# Substitutions in an antibody Fv against Regulator of ribonuclease activity B

The surface covered by this antibody combined a helix, a neighbouring strand and several loops, with acidic side chains lying among hydrophobic ones. It belonged to Regulator of ribonuclease activity B from Humibacillus xanthopallidus. All structures and outcomes described here are computed predictions, not assay results.

Target sequence: MDAEHLLVFPDREAAELVAEQLEAAGLEGVRVVREALAGEDDSEAHEWAVHVRTPDEPAYAVEFLAIAERHDGWYDPHPHG

Starting Fv: VH: QVQLLESGAELARPGASVKLSCKASGYTFTDYYMQWVRQRPGQGLEWIGAIDPYNGNSRYSQKFKGKATLTADTSSSTASMQLSSLASEDSAVYYCARKEVYFEYWGQGTSVTVSS VL: DIQMTQSPSSLSASLGGKVTITCKANQDVYLGLAWYQHKPGKGPRLLIYYLSTLASGISSRFSGSGSGRDYSFSISNLEPEDAATYYCLQSHRRQRTFGGGTKLEIK

Backbone model:
């Protein structure tokens, strides 16, 4: 069963760079989406989300959190049951 | 060794502005985000915002939009925060912090006192 | 915004003892939680990140845990230098939020 992950960045360049890195690493379902996320409605009209699918292994959450944090972004795990 | 040296204490009147500085050394200034945090007397820590020194892009806590303005000068490896329209509730100690994954290195803090 | 409610606001403990401090979030913060030590006149010091990972150079007397909305931080074998104020920090969402702090006194 696959897990879906969301890495959110404040700018497009960071999101595209991370997406390219994840694709080069062979990960599936990588896509960059511009989104207006709930709760952030004034000075930051849009954020940039990188979606990625992986096998459901805990190590991915730690790795993706570190990648997001290095670019001053944040990470949303989507646990699968 | 990584060092963040903050500017000296500020005493200001209500309605004034002050500019605080944070001089970085011991690393490549443009490789890491600079964060700003404050602590009001008797209160906890509050995140103010962050700046990417590489491109000058900044972001702010909702509470500090319009109050704080972050800039970075790569020629002097100095991050700055301007606080505008000072009021008594802006009296606090202000910290800069370098972030790689988390806030690993902090300045010593700059005290700002706003008195009528 | 994610709100972090830290408790207790202060506590006093004896040398060699153990204390536990908690942070409660208004939503799940997953791995996005860190703990900091703050002493007067100095910048805060990172102790723990990713819930339970010790920062470089930090003693294993410090530990962290948690899940859902409830997170804990403990110090065992208390030493005099542990007197400080401790904060949790959430970084799960774009807006970073500190807990209100816990002042620890050593008797």
């Amino acid at each position: 069963m696959d897990a879906e992950h969301l890495l959110v960045f404040p700018d497009r360049e960071a999101a595209e760079l991370v997406a390219e890195q994840l694709e080069a690493a062979g990960l599936e379902g990588v896509r960059v989406v511009r989104e207006a996320l709930a709760g952030e409605d004034d000075s930051e009209a849009h954020e940039w989300a990188v979606h990625v699918r992986t096998p459901d292994e805990p190590a991915y959450a730690v790795e993706f959190l570190a990648i997001a944090e290095r670019h001053d972004g944040w990470y949303d795990p989507h646990p699968h049951g | 060794q990584v060092q963040l040296l903050e500017s000296g204490a500020e005493l200001a009147r209500p309605g004034a502005s002050v500019k605080l500085s944070c001089k970085a050394s011991g690393y490549t200034f443009t490789d890491y985000y600079m964060q700003w945090v404050r602590q009001r007397p008797g209160q906890g820590l509050e995140w103010i915002g962050a700046i990417d020194p590489y491109n000058g892009n900044s972001r702010y806590s909702q509470k500090f939009k319009g109050k704080a303005t972050l800039t970075a000068d790569t020629s002097s490896s100095t991050a700055s925060m301007q606080l505008s329209s000072l009021a008594s509730e802006d009296s606090a100690v202000y910290y800069c912090a370098r972030k790689e994954v988390y806030f690993e290195y902090w300045g010593q803090g700059t005290s700002v006192t706003v008195s009528s | 915004d994610i709100q972090m409610t830290q408790s207790p606001s202060s506590l006093s403990a004896s040398l060699g003892g153990k204390v536990t401090i908690t942070c409660k979030a208004n939503q799940d913060v997953y791995l996005g939680l860190a703990w900091y030590q703050h002493k007067p006149g100095k910048g805060p010091r990172l102790l723990i990140y990713y819930l339970s990972t010790l920062a470089s150079g930090i003693s294993s007397r410090f530990s962290g845990s948690g899940s859902g909305r409830d997170y804990s931080f403990s110090i065992s074998n208390l030493e005099p230098e542990d007197a400080a104020t401790y904060y949790c920090l959430q970084s799960h969402r774009r807006q970073r939020t500190f807990g209100g702090g816990t002042k620890l006194e050593i008797k």

Residues are numbered sequentially along each chain. Each mutant was made from, and compared with, the best design so far, called the reference.

## Light-chain L31R + H92S

This mutant ranked far worse than the starting design, and no reliable complex emerged. Light-chain L31 had rested against target A61, V62 and L65, while H92 hydrogen-bonded to the target's Y75 backbone and touched D76. Arginine brought charge to a hydrophobic patch and serine shortened the reach, so either could have been responsible.

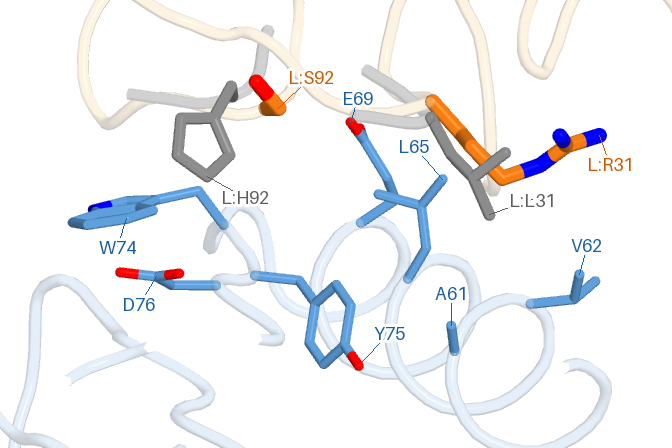
Light-chain L31R + H92S near target V62, L65, Y75 and D76, with old side chains gray, new ones orange and target residues blue. These views use one predicted model apiece and draw its polar contacts as dashes; the discussion ignores those that don't recur across predictions.

## Heavy-chain R59P + light-chain R94K

The pair was predicted to be very harmful, leaving the binding mode uncertain. Heavy-chain R59 had formed a salt bridge with target D72, and light-chain R94 with target E40, E44 and E47. Proline removed a charge and constrained the backbone, whereas lysine kept the charge but offered fewer hydrogen-bonding directions.

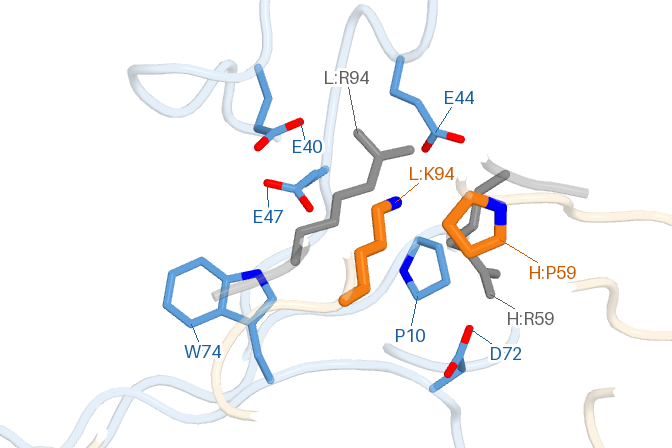
Heavy-chain R59P + light-chain R94K, overlaid on the reference pose near target E40, E44, E47 and D72.

## Light-chain L31P

Alone, this substitution ranked far worse and gave no dependable placement. Together with the arginine mutant, it suggested that target V62 and L65 favored leucine's projecting hydrophobic side chain, though proline may also have distorted CDR-L1.

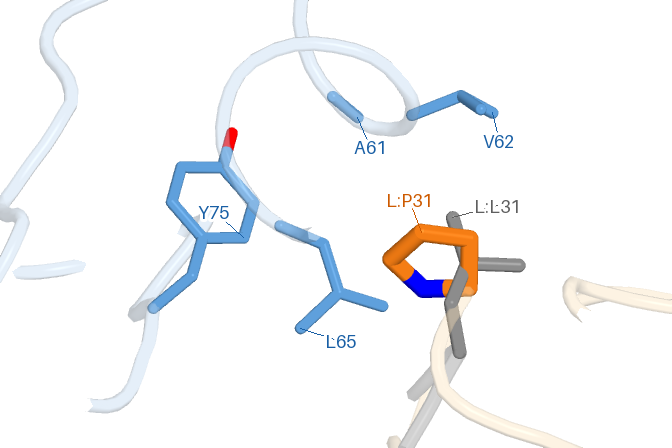
Light-chain L31P beside target A61, V62 and L65.

## Heavy-chain Y102R + light-chain R93L

A large drop in rank followed, and the complex could not be modelled with confidence. Heavy-chain Y102 had only grazed target E69, while light-chain R93 lay against target W74. Arginine can stack on an aromatic ring in a way leucine cannot, but the effects of these substitutions were not separated.

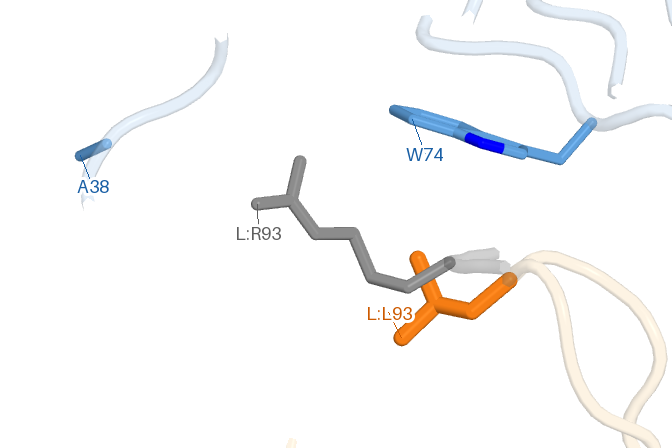
Light-chain R93L near target A38 and W74.

## Heavy-chain Q35R + K99V

These substitutions were predicted to be strongly harmful, with no trustworthy pose. Heavy-chain Q35 had hydrogen-bonded to target D72, and K99 had formed salt bridges with target E69 and D72. Valine could not replace those bridges, and a bulky arginine at position 35 may not have fitted.

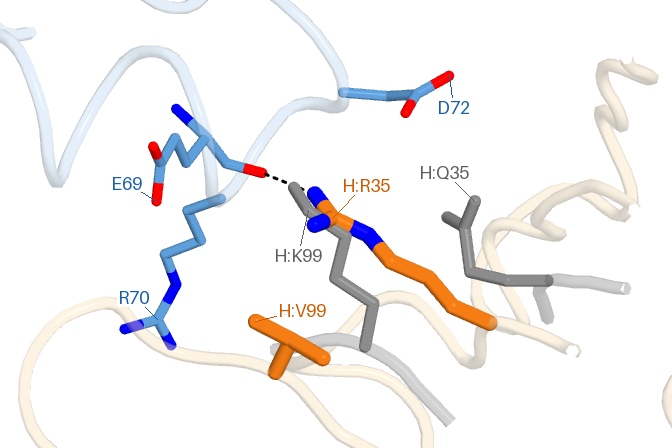
Heavy-chain Q35R + K99V near target E69, R70 and D72.

## Light-chain R94I + Q95R

The mutant ranked worse, and its docking was uncertain. Isoleucine gave up light-chain R94's pairing with the target's glutamates, while Q95 had only brushed target E40. Moving the positive charge one position along CDR-L3 apparently did not compensate.

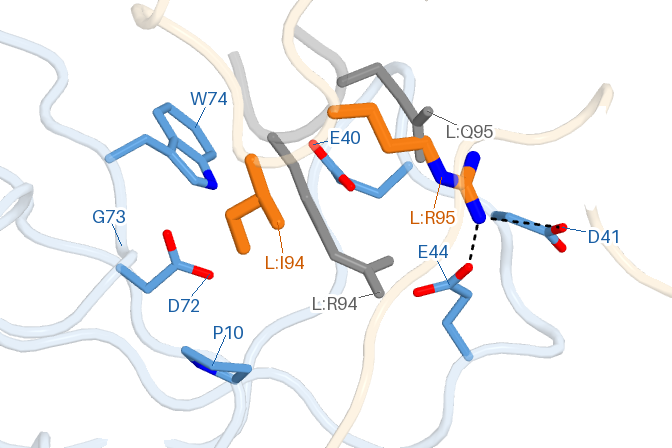
Light-chain R94I + Q95R near target E40, D41 and E44.

## Heavy-chain D52N

This substitution was predicted to be helpful and gave a new reference. The aspartate in CDR-H2 had made no consistent target contact, but asparagine hydrogen-bonded to target D11. Heavy-chain Y33, N55 and N57 also gained hydrogen bonds to D11, although light-chain L31 lost target A61. Replacing a negative charge with a similarly sized hydrogen-bond donor probably let the loop approach the target's carboxylate.

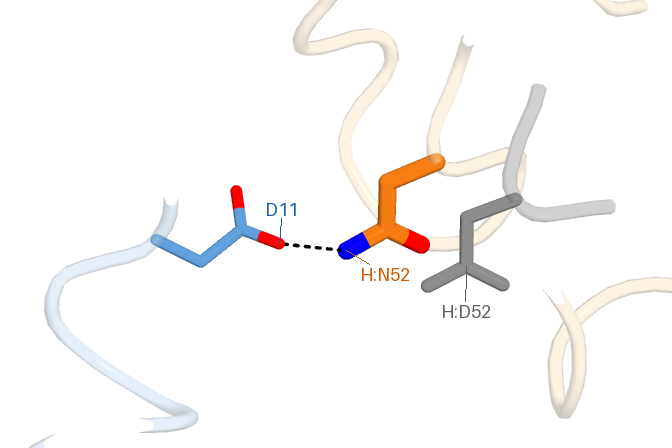
Heavy-chain D52N beside target D11.

## Heavy-chain Y102A + light-chain Q95E

The double mutant ranked better, so both substitutions were carried forward. Neither new side chain steadily touched the target, but heavy-chain V101 now lay against target E69. Removing the tyrosine may have let CDR-H3 settle differently, yet the contacts did not establish which substitution helped.

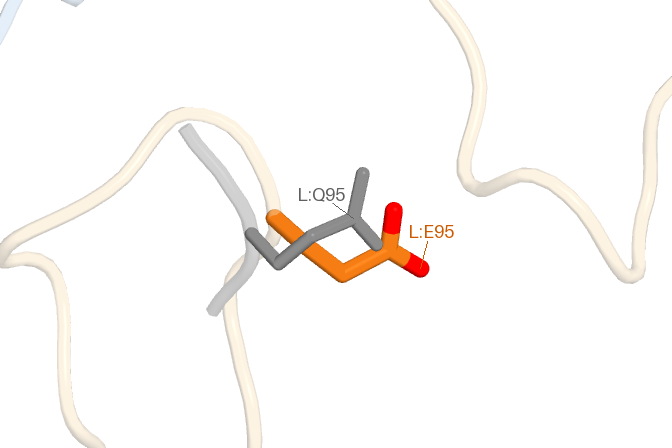
Light-chain Q95E, with no target residue close enough to be drawn.

## Heavy-chain Y33Q + light-chain R96H

Predicted to be very harmful, this pair left no convincing complex. Heavy-chain Y33 had covered target H71 and D72 and hydrogen-bonded to D11 and the H71 backbone. Light-chain R96 had formed salt bridges with target E69 and D72. Glutamine lacked the aromatic face, and the shorter, mostly neutral histidine was probably a poor partner for those carboxylates.

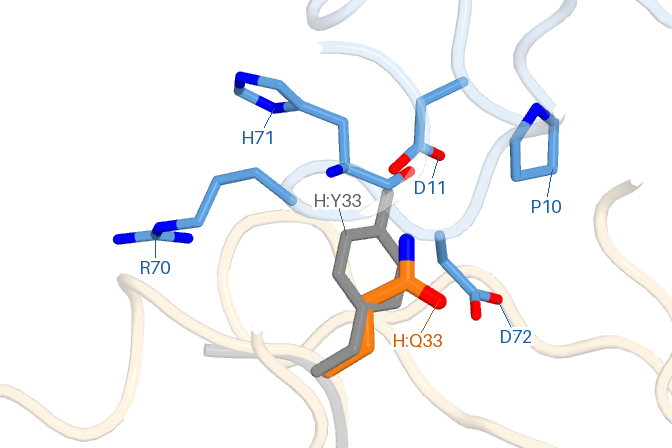
Heavy-chain Y33Q, overlaid on the reference pose near target D11, H71 and D72.

## Heavy-chain V101D

This mutant ranked far better and became the reference. Valine in CDR-H3 had touched target A66 and E69, whereas aspartate lay against target R70 and formed a salt bridge with it. Even on an acidic surface, a negative charge apparently paid off when it faced a basic residue.

Elsewhere, heavy-chain Y33 gained contact with target P10, heavy-chain R59 with the target's D72 backbone, and light-chain Y50 with target E69. Heavy-chain D31 and Y32 let go of R70, and N55 of target E13.

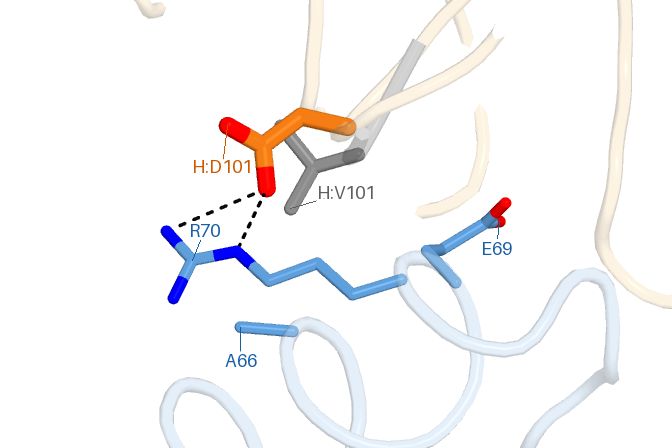
Heavy-chain V101D near target A66, E69 and R70.

## Heavy-chain E104D

Shortening this side chain was predicted to be harmless, but the rank was about the same and the reference stayed. Neither acid made steady contact with the target, and heavy-chain K99's lost packing against target D72 had little apparent cost.

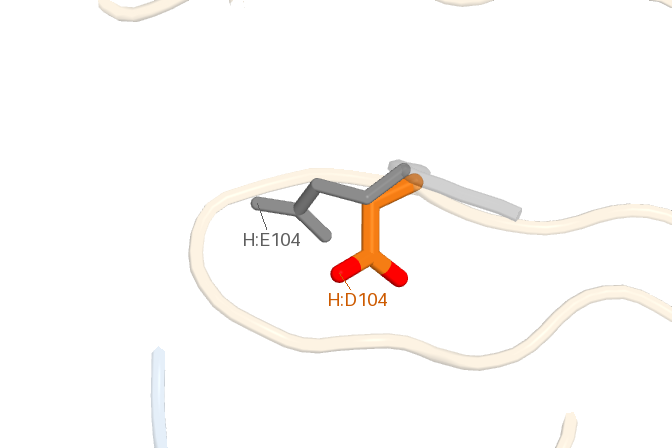
Heavy-chain E104D, with no target residue within drawing range.

## Heavy-chain N52Q

The longer amide ranked worse. Glutamine lost the hydrogen bond to target D11, as did heavy-chain N55 and N57, and light-chain R94 lost its salt bridge with target E47. Position 52 therefore seemed to need both a neutral donor, which aspartate was not, and a short side chain, which glutamine was not.

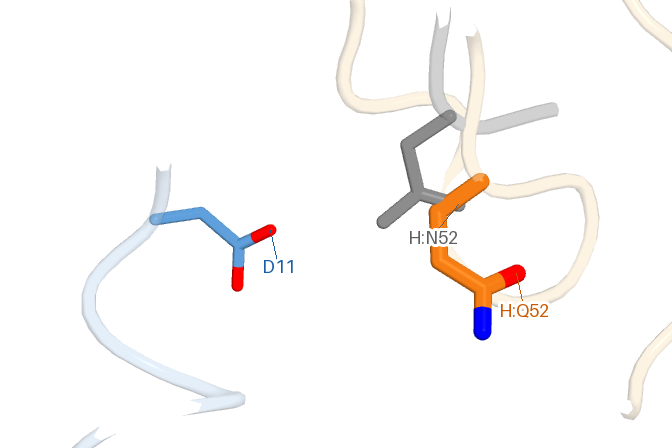
Heavy-chain N52Q near target D11.

## Heavy-chain E100L

This substitution was predicted to be very harmful. Glutamate had only skimmed target E69 and R70, whereas leucine settled against R70, and heavy-chain Y33 regained its bond to the target's H71 backbone. However, light-chain R93 lost a salt bridge with target D76, and heavy-chain K99 its packing against target D72. The charge near R70 may have mattered, though the contacts did not fully explain so large a drop.

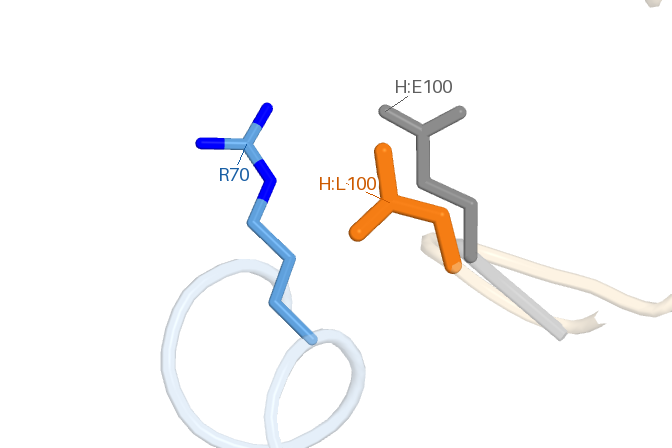
Heavy-chain E100L beside target R70.

## Light-chain R93Y

The mutant ranked far worse and could not be placed reliably. In the reference, light-chain R93 both lay against target W74 and paired with target D76. Tyrosine offered a flat surface but no charge and, like leucine earlier, probably could not fill arginine's role.

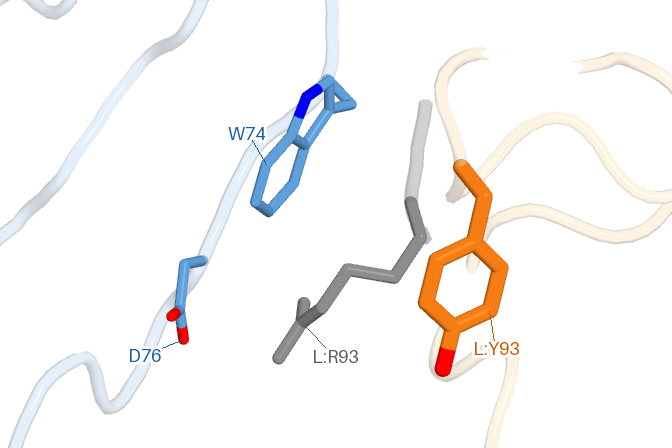
Light-chain R93Y near target W74 and D76.

## Light-chain Y50N

Strong harm was predicted for this CDR-L2 substitution. Tyrosine had spanned target L65, A66 and E69, but asparagine reached only L65. Heavy-chain N55 regained target E13, while heavy-chain D101 lost target R70 and R59 lost the target's D72 backbone. The broad ring may have steadied the whole Fv against the helix.

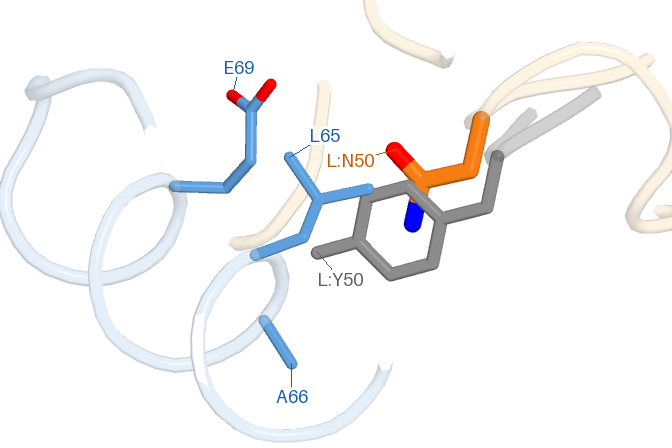
Light-chain Y50N near target L65, A66 and E69.

## Light-chain G32Y + R93M

This combination ranked far worse, with no well-defined complex. Light-chain G32 had sat just within reach of target L65, where a tyrosine might have been crowded. Methionine at light-chain 93 could not pair with target D76. Since R93Y alone had ranked far worse, the effect of G32Y remained unclear.

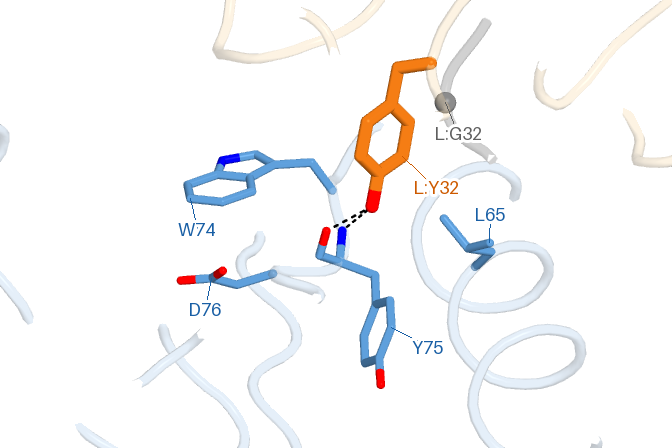
Light-chain G32Y near target L65, W74, Y75 and D76.

## Light-chain Y30F

Removing this hydroxyl was predicted to be harmful. Tyrosine had rested on target P77 and H78, whereas phenylalanine contacted target L65, Y75 and P77. Heavy-chain N55 and N57 made other contacts but lost their hydrogen bonds to target D11, and heavy-chain R59 lost the target's D72 backbone. The more hydrophobic ring may have shifted the Fv enough to disturb these distant bonds.

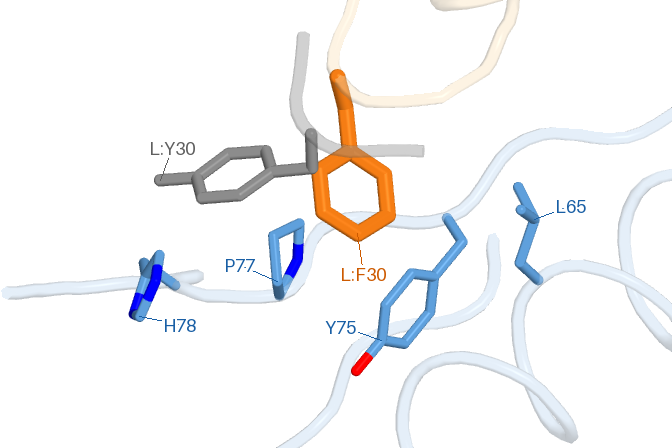
Light-chain Y30F among target L65, Y75, P77 and H78.

## Light-chain S91A

Alanine ranked far worse here. Serine had hydrogen-bonded to target E69, while alanine made only glancing contact with E69 and W74. Heavy-chain Y33, N55 and R59 also lost contacts with target P10, D11 and the D72 backbone, respectively. The small hydroxyl probably helped satisfy a carboxylate enclosed by the interface.

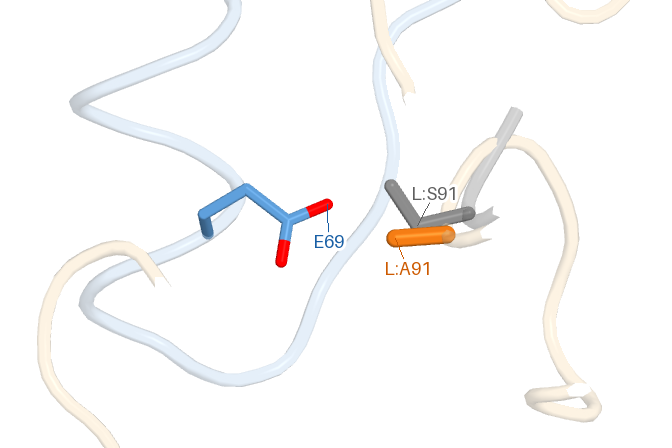
Light-chain S91A beside target E69.

## The resulting design and the target's preferences

The best design carried heavy-chain D52N + V101D + Y102A and light-chain Q95E. It ranked far better than the start, and its interface was predicted with confidence.

Final Fv: VH: QVQLLESGAELARPGASVKLSCKASGYTFTDYYMQWVRQRPGQGLEWIGAINPYNGNSRYSQKFKGKATLTADTSSSTASMQLSSLASEDSAVYYCARKEDAFEYWGQGTSVTVSS VL: DIQMTQSPSSLSASLGGKVTITCKANQDVYLGLAWYQHKPGKGPRLLIYYLSTLASGISSRFSGSGSGRDYSFSISNLEPEDAATYYCLQSHRRERTFGGGTKLEIK

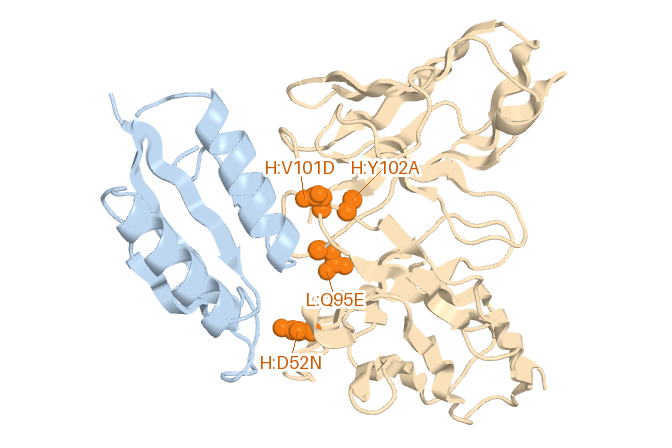
The final complex, with the target pale blue, the binder pale orange and side chains that differ from the start shown as orange spheres.

The predictions favored positive charges and hydrogen-bond donors around target E69 and D72, supplied by heavy-chain Q35, R59 and K99 and light-chain S91 and R96. Of these, only S91 was tested alone. They also favored arginine at light-chain 93 against target W74 and D76 and, less certainly, at light-chain 94 facing target E47.

Target D11 was best matched by a short, neutral amide at heavy-chain 52, supported by Y33, N55 and N57. Target R70 favored aspartate at heavy-chain 101, with glutamate retained at 100. Light-chain L31 and Y50 supplied hydrophobic cover for the target helix, and light-chain Y30 suited target P77 and H78.

The changes to avoid, by these predictions, were an acid or a longer amide facing D11, proline or a small polar residue against the helix's hydrophobic patch, and removal of the charges and hydroxyls described above.